Researcher: The target is a putative quinol monooxygenase from Actinomycetes: MERYVFAKVTARPGNGPALRAAAQRIVPATRAEDGCLAYGLFQSAEDENELWFSARWRDQDALDAHGVSAHVAVWLGEVDRLATGPVQVSVARDVSEGEGE

The starting nanobody, numbered sequentially along its chain, is: QVQLQESGGGLVQAGSSLRLACAATGSSVIINSMGWYRQAPGKQRGMVAIITVNGETAYADSVKGRFTISRDNAKNTVYLQMNSLKPEDTATYYCHAIYNRYTPDGLDYYSYWGQGTQVTVSS

Predicted starting complex, target first:
Amino acid sequence: MERYVFAKVTARPGNGPALRAAAQRIVPATRAEDGCLAYGLFQSAEDENELWFSARWRDQDALDAHGVSAHVAVWLGEVDRLATGPVQVSVARDVSEGEGE
Amino acid sequence: QVQLQESGGGLVQAGSSLRLACAATGSSVIINSMGWYRQAPGKQRGMVAIITVNGETAYADSVKGRFTISRDNAKNTVYLQMNSLKPEDTATYYCHAIYNRYTPDGLDYYSYWGQGTQVTVSS
Repeated sequence: MERYVFAKVTARPGNGPALRAAAQRIVPATRAEDGCLAYGLFQSAEDENELWFSARWRDQDALDAHGVSAHVAVWLGEVDRLATGPVQVSVARDVSEGEGE
Repeated sequence: QVQLQESGGGLVQAGSSLRLACAATGSSVIINSMGWYRQAPGKQRGMVAIITVNGETAYADSVKGRFTISRDNAKNTVYLQMNSLKPEDTATYYCHAIYNRYTPDGLDYYSYWGQGTQVTVSS
């Protein structure tokens, strides 16, 4: 079953550009992962310090592998240093057309 | 909760080696990544080396070729072999550990920091 992930993180004042740069560095590596079907990084139009991710993963195993990757570990260390709190992540499934199976 | 205990810091001459160790205790969960950050006076804390449970590593450019990170997953312990030390490596070295797991409702994210161990490299 495919997994959709939506995430949000907010930089502490003054840290917006640094947090965005750290987030941008994981995009190519994440898109290259086996089972990454889509991956996007977005900046809130209303708060330049707030970043959002959207992702689609082939299955739970692909999502689990992402979570233990070196680029995610580097990213989460930067979040600890730069952000107001942890990355807030929601996992979802697509219900736009009913059950996708 | 997870606690991190660093050891192996000290005062050495340039060109010498040190080996840092950091053990994670107080939890039965497997730590997904462990690593070392350092902070010199007047500078921001920066990444030195990270190793994941699967053995993938990342290094700061300034330490590549001189430092080697390794881990023992059964003991939740990470080691940093620091060779060819330079005065520029002088800093407080902090162990960092991450457990993260995606769940149906979100992400379990836990970040743990050690208290730091001083490494001082004299010229």

Modeller: Every structure and binding outcome here comes from prediction, not measurement.

Researcher: Is binding gained or reduced with Y109V?

Modeller: Reduced, the prediction says. The binder's Tyr109, in CDR3, rests against target Leu76 and hydrogen-bonds to its backbone and to Asp80. With valine, the binder cannot be placed reliably, so it is only an inference that this side chain is too short.

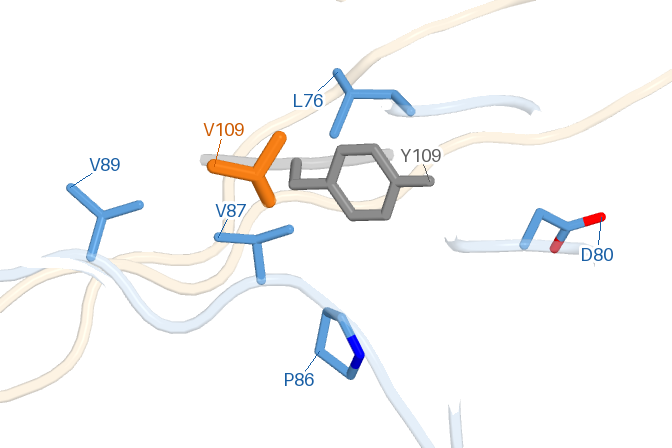
Y109V near target Leu76, Asp80 and Pro86, with the old side chain gray, the new one orange and target residues blue. Dashes in these pictures mark polar contacts in a single prediction; the text follows the consensus of the predictions, so the two can differ.

Researcher: What's the likely effect of T52P?

Modeller: Likely no real change. Threonine and proline both sit against target Ala70 from CDR2. Binder Asn54 gains contact with target Val68, including a hydrogen bond, while binder Tyr109 loses its bond to the target's Leu76 backbone. The starting design remains the running best.

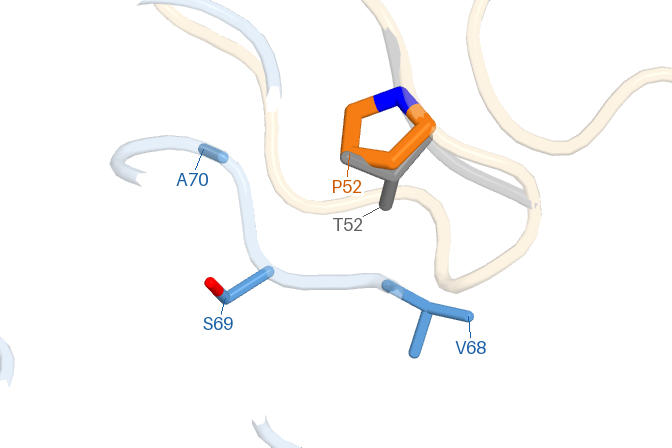
T52P beside target Val68, Ser69 and Ala70.

Researcher: Is the I31F variant likely to gain or lose affinity?

Modeller: Likely to gain, and it becomes the running best. The contacts don't explain why: neither side chain at this CDR1 position steadily touches the target, and binder Tyr109 loses its hydrogen bond to the target's Leu76 backbone.

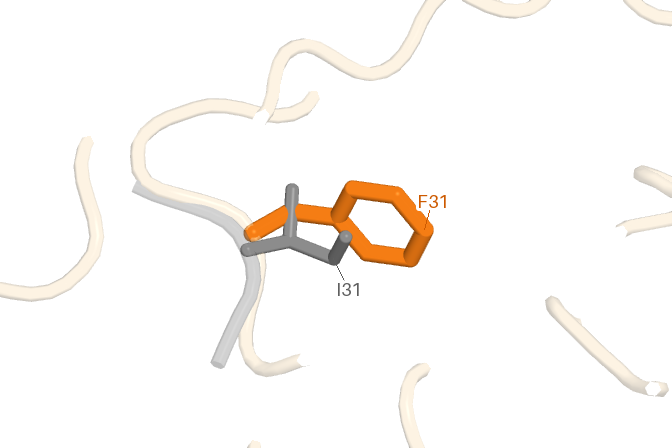
I31F, with no target residue close enough to draw.

Researcher: Is binding better after I50F, or not?

Modeller: It's predicted to be far worse. In CDR2, Ile50 lies against target Ala73 and Val74. Phenylalanine keeps both and reaches Ala70, while binder Glu56 stops resting on that alanine. The ring may be too bulky for this helical surface.

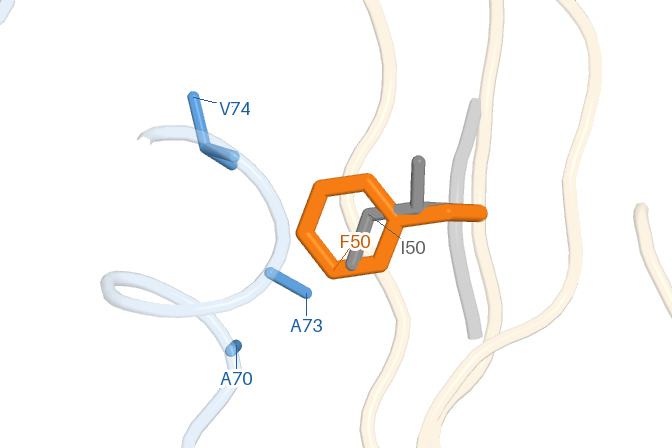
I50F against target Ala70, Ala73 and Val74.

Researcher: Sort E56S+N100S+Y102F+S111G into one of three bins: stronger binder, weaker binder, or no change.

Modeller: Weaker binder, as modelled. Binder Glu56, Asn100 and Ser111 hydrogen-bond to the target's Ala70 backbone, Gly67 backbone and Asp80, respectively, and their smaller replacements don't. Binder Phe102 keeps the tyrosine's contacts. The lost bonds may explain the decline, though others form and no mutation is isolated.

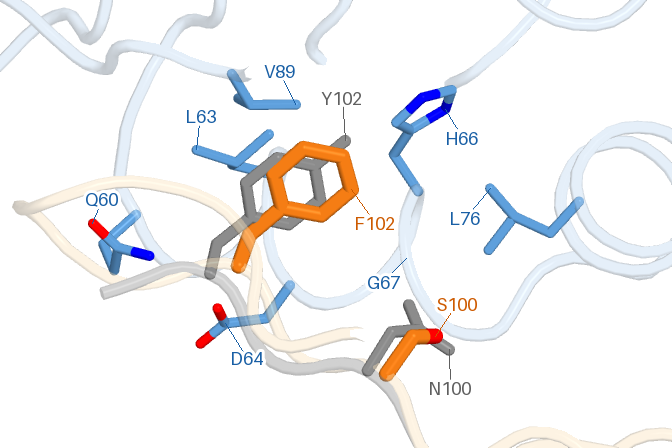
Y102F+N100S among target Leu63, His66, Gly67, Leu76 and Val89.

Researcher: Should I expect A58V+D105S+G106R+Y109V to leave binding intact, or change it?

Modeller: Expect a change for the worse. Binder Val58 settles against target Val74, and binder Ser105 forms a backbone hydrogen bond with target Val91. But valine at 109 only grazes target Leu76 and gives up Pro86 and Asp80, which fits the decline with Y109V alone.

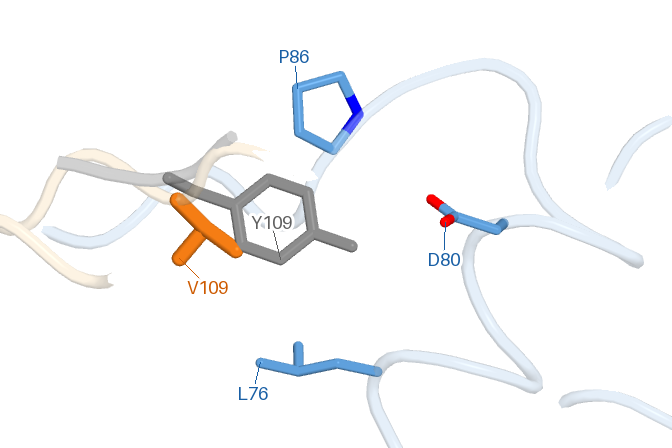
Y109V facing target Leu76, Asp80 and Pro86.

Researcher: Is binding gained or reduced with G55R+A58V+N100V+Y109V?

Modeller: Predicted binding is reduced. Binder Val58 again meets target Val74, but binder Arg55 and Val109 find no lasting partner. Valine at 100 cannot supply asparagine's hydrogen bond to target Gly67, and binder Tyr102 leaves target Leu63 and His66. The CDR3 losses plausibly dominate.

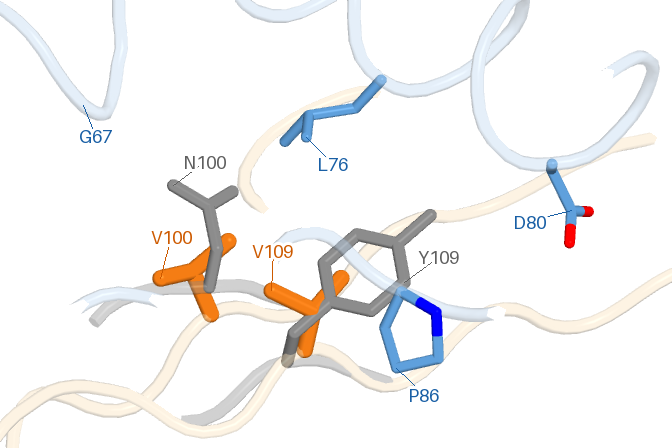
Y109V+N100V near target Gly67, Leu76, Asp80 and Pro86.

Researcher: What's the likely effect of I50L+T57W+I98P+P104T?

Modeller: Likely a large loss in binding. Binder Leu50 keeps target Ala73 and Val74 and adds Ala70, while positions 57 and 104 offer little contact either way. Proline removes binder Ile98's contact with target Leu76 and might distort the base of CDR3, but the mutations share the blame.

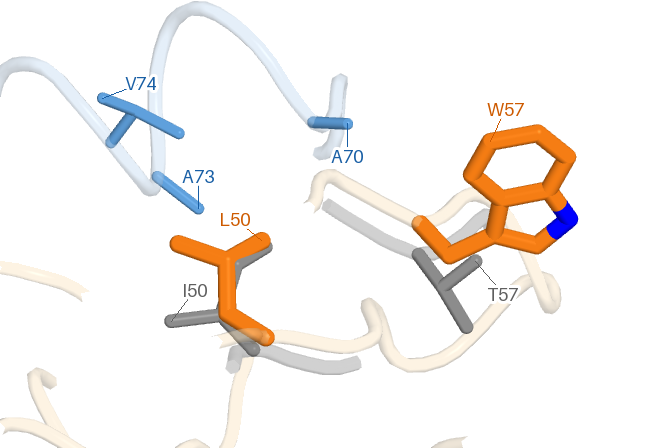
I50L+T57W near target Ala70, Ala73 and Val74.

Researcher: Assess whether N100F+G106R+Y109D+S111L is likely to gain or lose affinity.

Modeller: Likely to lose a great deal. The hydrogen bond from binder position 100 to target Gly67 disappears, as do those from binder positions 96, 109 and 111 to target Asp80. Aspartate at 109 also brings negative charge near that acid and the hydrophobic Leu76, probably a poor match for both.

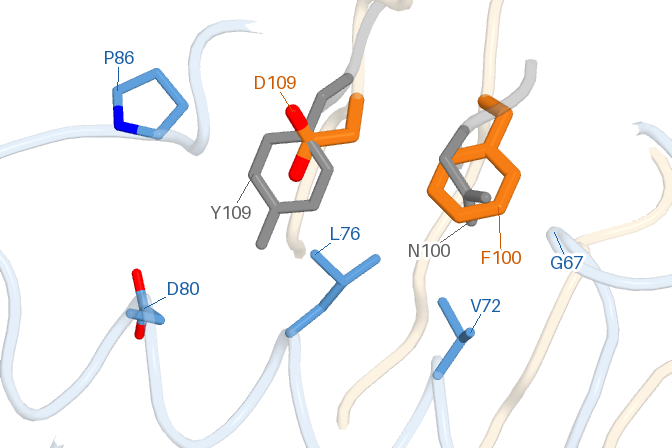
Y109D+N100F with target Gly67, Leu76, Asp80 and Pro86.

Researcher: Is binding better after Y109L, or not?

Modeller: Better, yes, by prediction, and it joins I31F in the running best. Leucine stays against target Leu76 but gives up tyrosine's contact with Pro86 and hydrogen bond to Asp80. Binder Asp105 gains a backbone hydrogen bond with target Val91. Given valine's result, position 109 seems to need hydrophobic reach more than a hydroxyl.

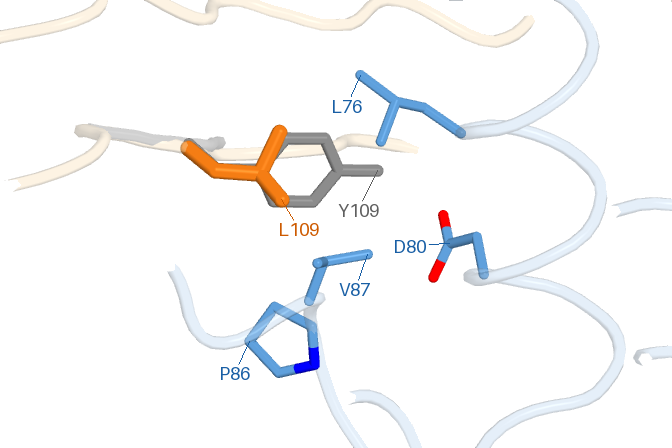
Y109L beside target Leu76, Asp80 and Pro86.

Researcher: Where does T103L fall: stronger binder, weaker binder, or no change?

Modeller: No change is predicted, so it isn't kept. Either side chain at this CDR3 position only brushes target Val91, apparently leaving leucine little to bury. Binder Asp105 loses its backbone bond to that valine without evident cost.

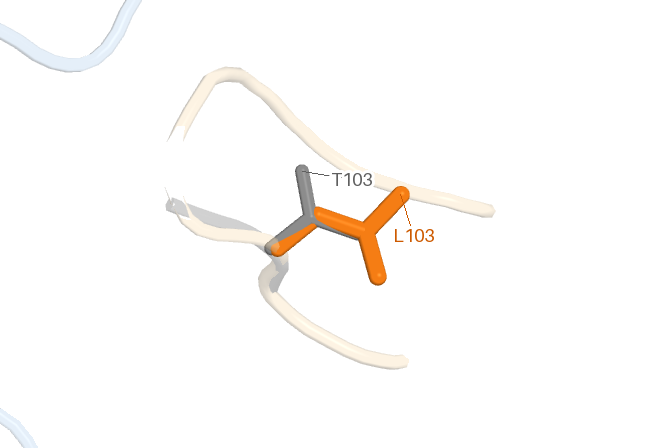
T103L, with no target residue near enough to show.

Researcher: Should I expect N100T to leave binding intact, or change it?

Modeller: Expect it to get much worse. Binder Asn100 hydrogen-bonds to the target's Gly67 backbone and leans on Leu76; threonine does neither. Binder Ile50, Tyr102 and Asp105 also lose contacts. Threonine is polar too, so the amide's reach and geometry probably matter.

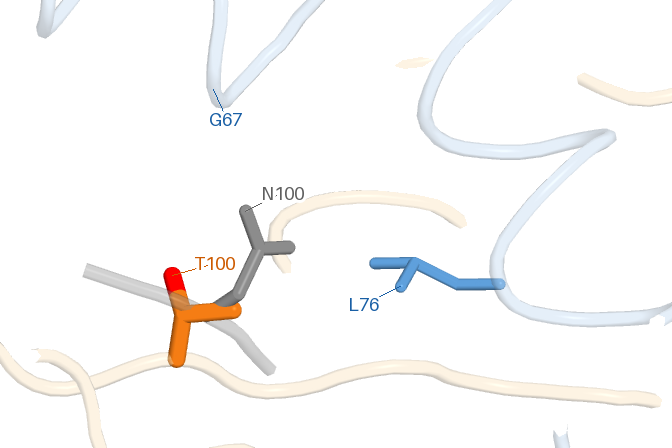
N100T near target Gly67 and Leu76.

Researcher: Is binding gained or reduced with Y102R?

Modeller: Sharply reduced, in the prediction. The CDR3 tyrosine lies across target Leu63, His66, Gly67 and Val89. Arginine trades that patch for a salt bridge with target Asp64. The charge pair apparently cannot repay the loss of a ring covering a largely nonpolar surface.

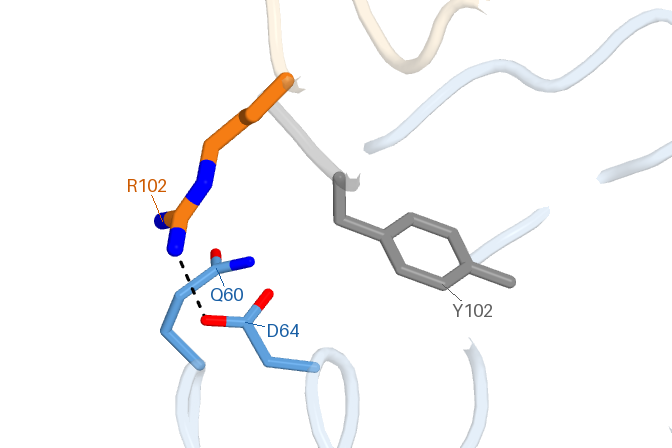
Y102R near target Gln60 and Asp64, with the old binder laid onto the new pose.

Researcher: What's the likely effect of D105S?

Modeller: Likely no real change, and the running best stands. Binder Asp105's backbone bond with target Val91 gives way to a glancing contact with Val89, and binder His96 loses its hydrogen bond to target Asp80. Neither bond appears essential here.

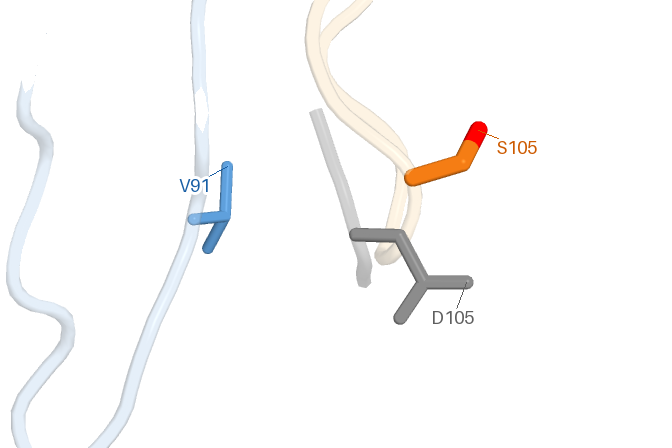
D105S beside target Val91.

Researcher: Is the V53I+N54K+A58V+P104T variant likely to gain or lose affinity?

Modeller: Likely to gain, and all four enter the running best. In CDR2, Ile53 keeps contact with target Val68, while the new lysine and valine turn faint contacts with target Val68 and Val74 into close ones. Binder position 104 stays peripheral. Fuller nonpolar coverage may outweigh some lost contact with target Ala70, though no single mutation can take credit.

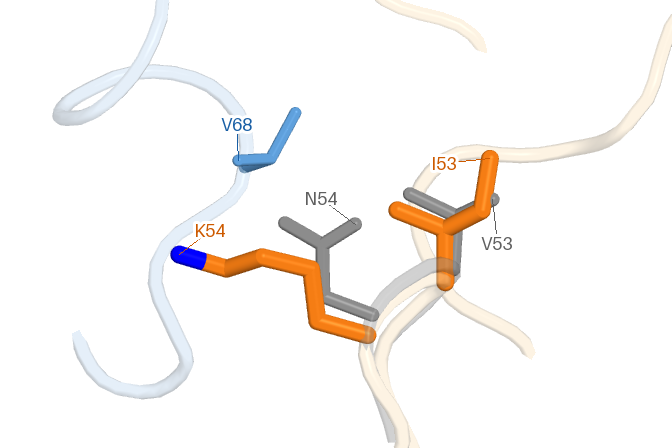
V53I+N54K around target Val68.

Researcher: Is binding better after I53V, or not?

Modeller: Not better; it's predicted to be about the same, so binder Ile53 stays. Both side chains rest on target Val68. This reversal suggests that the previous gain doesn't depend on isoleucine's extra carbon.

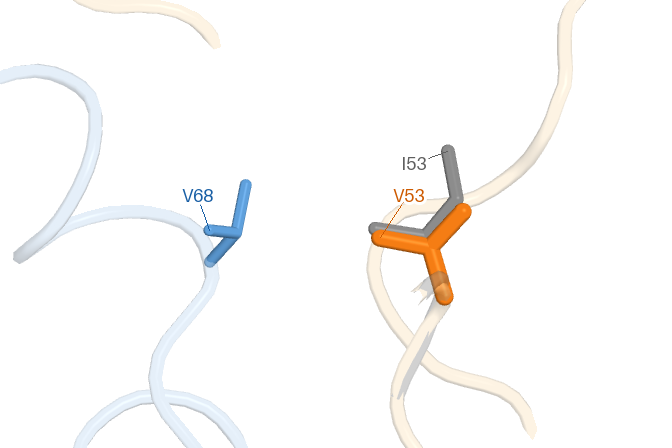
I53V next to target Val68.

Researcher: Sort E56T+V58P+D105N+L107I: stronger binder, weaker binder, or no change?

Modeller: A much weaker binder, as computed, and in a different pose. Binder positions 56 and 58 let go of target Ala70 and Val74. Binder Asn105 and Ile107 make backbone hydrogen bonds at target Ser90 and Val89, replacing the bond to Val91 and the nonpolar contact with Val89. These apparently don't compensate for the loosened CDR2.

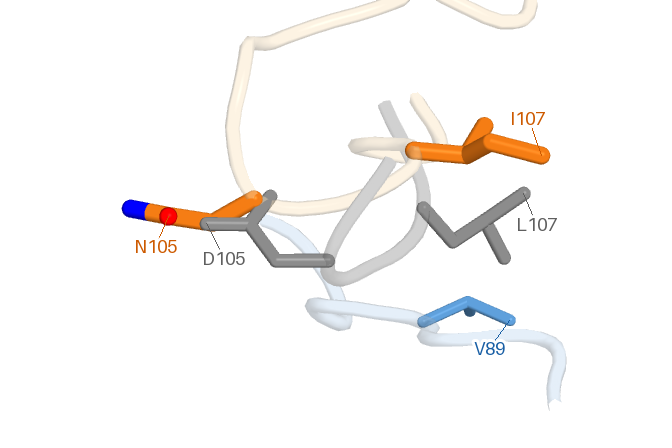
D105N+L107I near target Val89, with the old binder laid onto the new pose.

Researcher: Should I expect Y102N to leave binding intact, or change it?

Modeller: Expect a change for the worse. Asparagine leaves tyrosine's patch of target Leu63, His66, Gly67 and Val89, and only skims Gln60 and Asp64. The binder shifts, gaining some contacts but losing others, including its Asn100 bond to target Gly67. As with arginine, the missing ring is the likely cause.

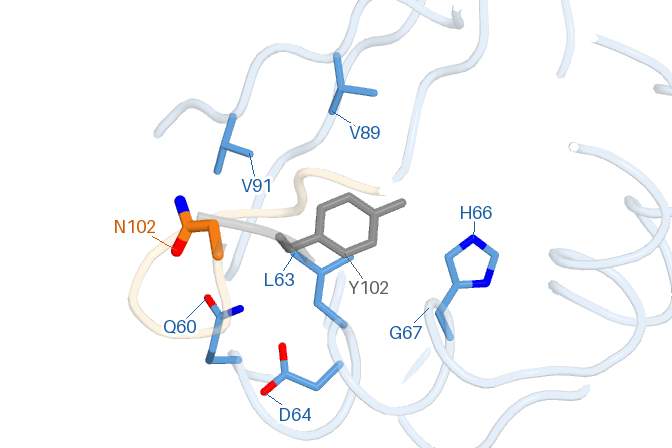
Y102N among target Gln60, Leu63, Asp64, His66, Gly67 and Val89.

Researcher: Which design is best overall?

Modeller: The one carrying I31F+V53I+N54K+A58V+P104T+Y109L, predicted to bind far better than the start: QVQLQESGGGLVQAGSSLRLACAATGSSVIFNSMGWYRQAPGKQRGMVAIITIKGETVYADSVKGRFTISRDNAKNTVYLQMNSLKPEDTATYYCHAIYNRYTTDGLDLYSYWGQGTQVTVSS

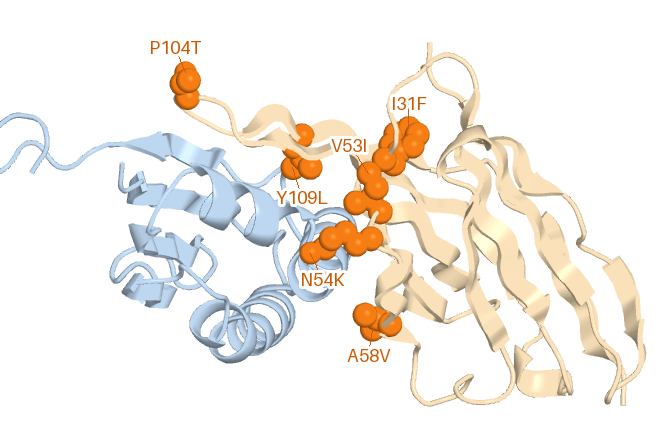
The whole final complex, with the target pale blue, the binder pale orange and side chains that differ from the start as orange spheres.

Researcher: What does this target want from a binder?

Modeller: In CDR3, the predictions favor an aromatic ring at 102 over target Leu63, His66, Gly67 and Val89, asparagine at 100 for the target's Gly67 backbone, and leucine at 109 against target Leu76. Binder Ile98 and Leu107 add nonpolar contact. Binder His96 and Ser111 hydrogen-bond to target Asp80, and framework Gln44 to target Arg81, though none of these five is tested alone.

In CDR2, they favor isoleucine at 50 against target Ala73 and Val74, with binder Ile53, Lys54 and Val58 together covering target Val68 and Val74. Phenylalanine at binder position 31 helps for reasons the contacts don't show.

On the binder, they argue against phenylalanine at 50, valine at 109, replacing the amide at 100, and trading the ring at 102 for a charged or small polar side chain, even when that buys a salt bridge.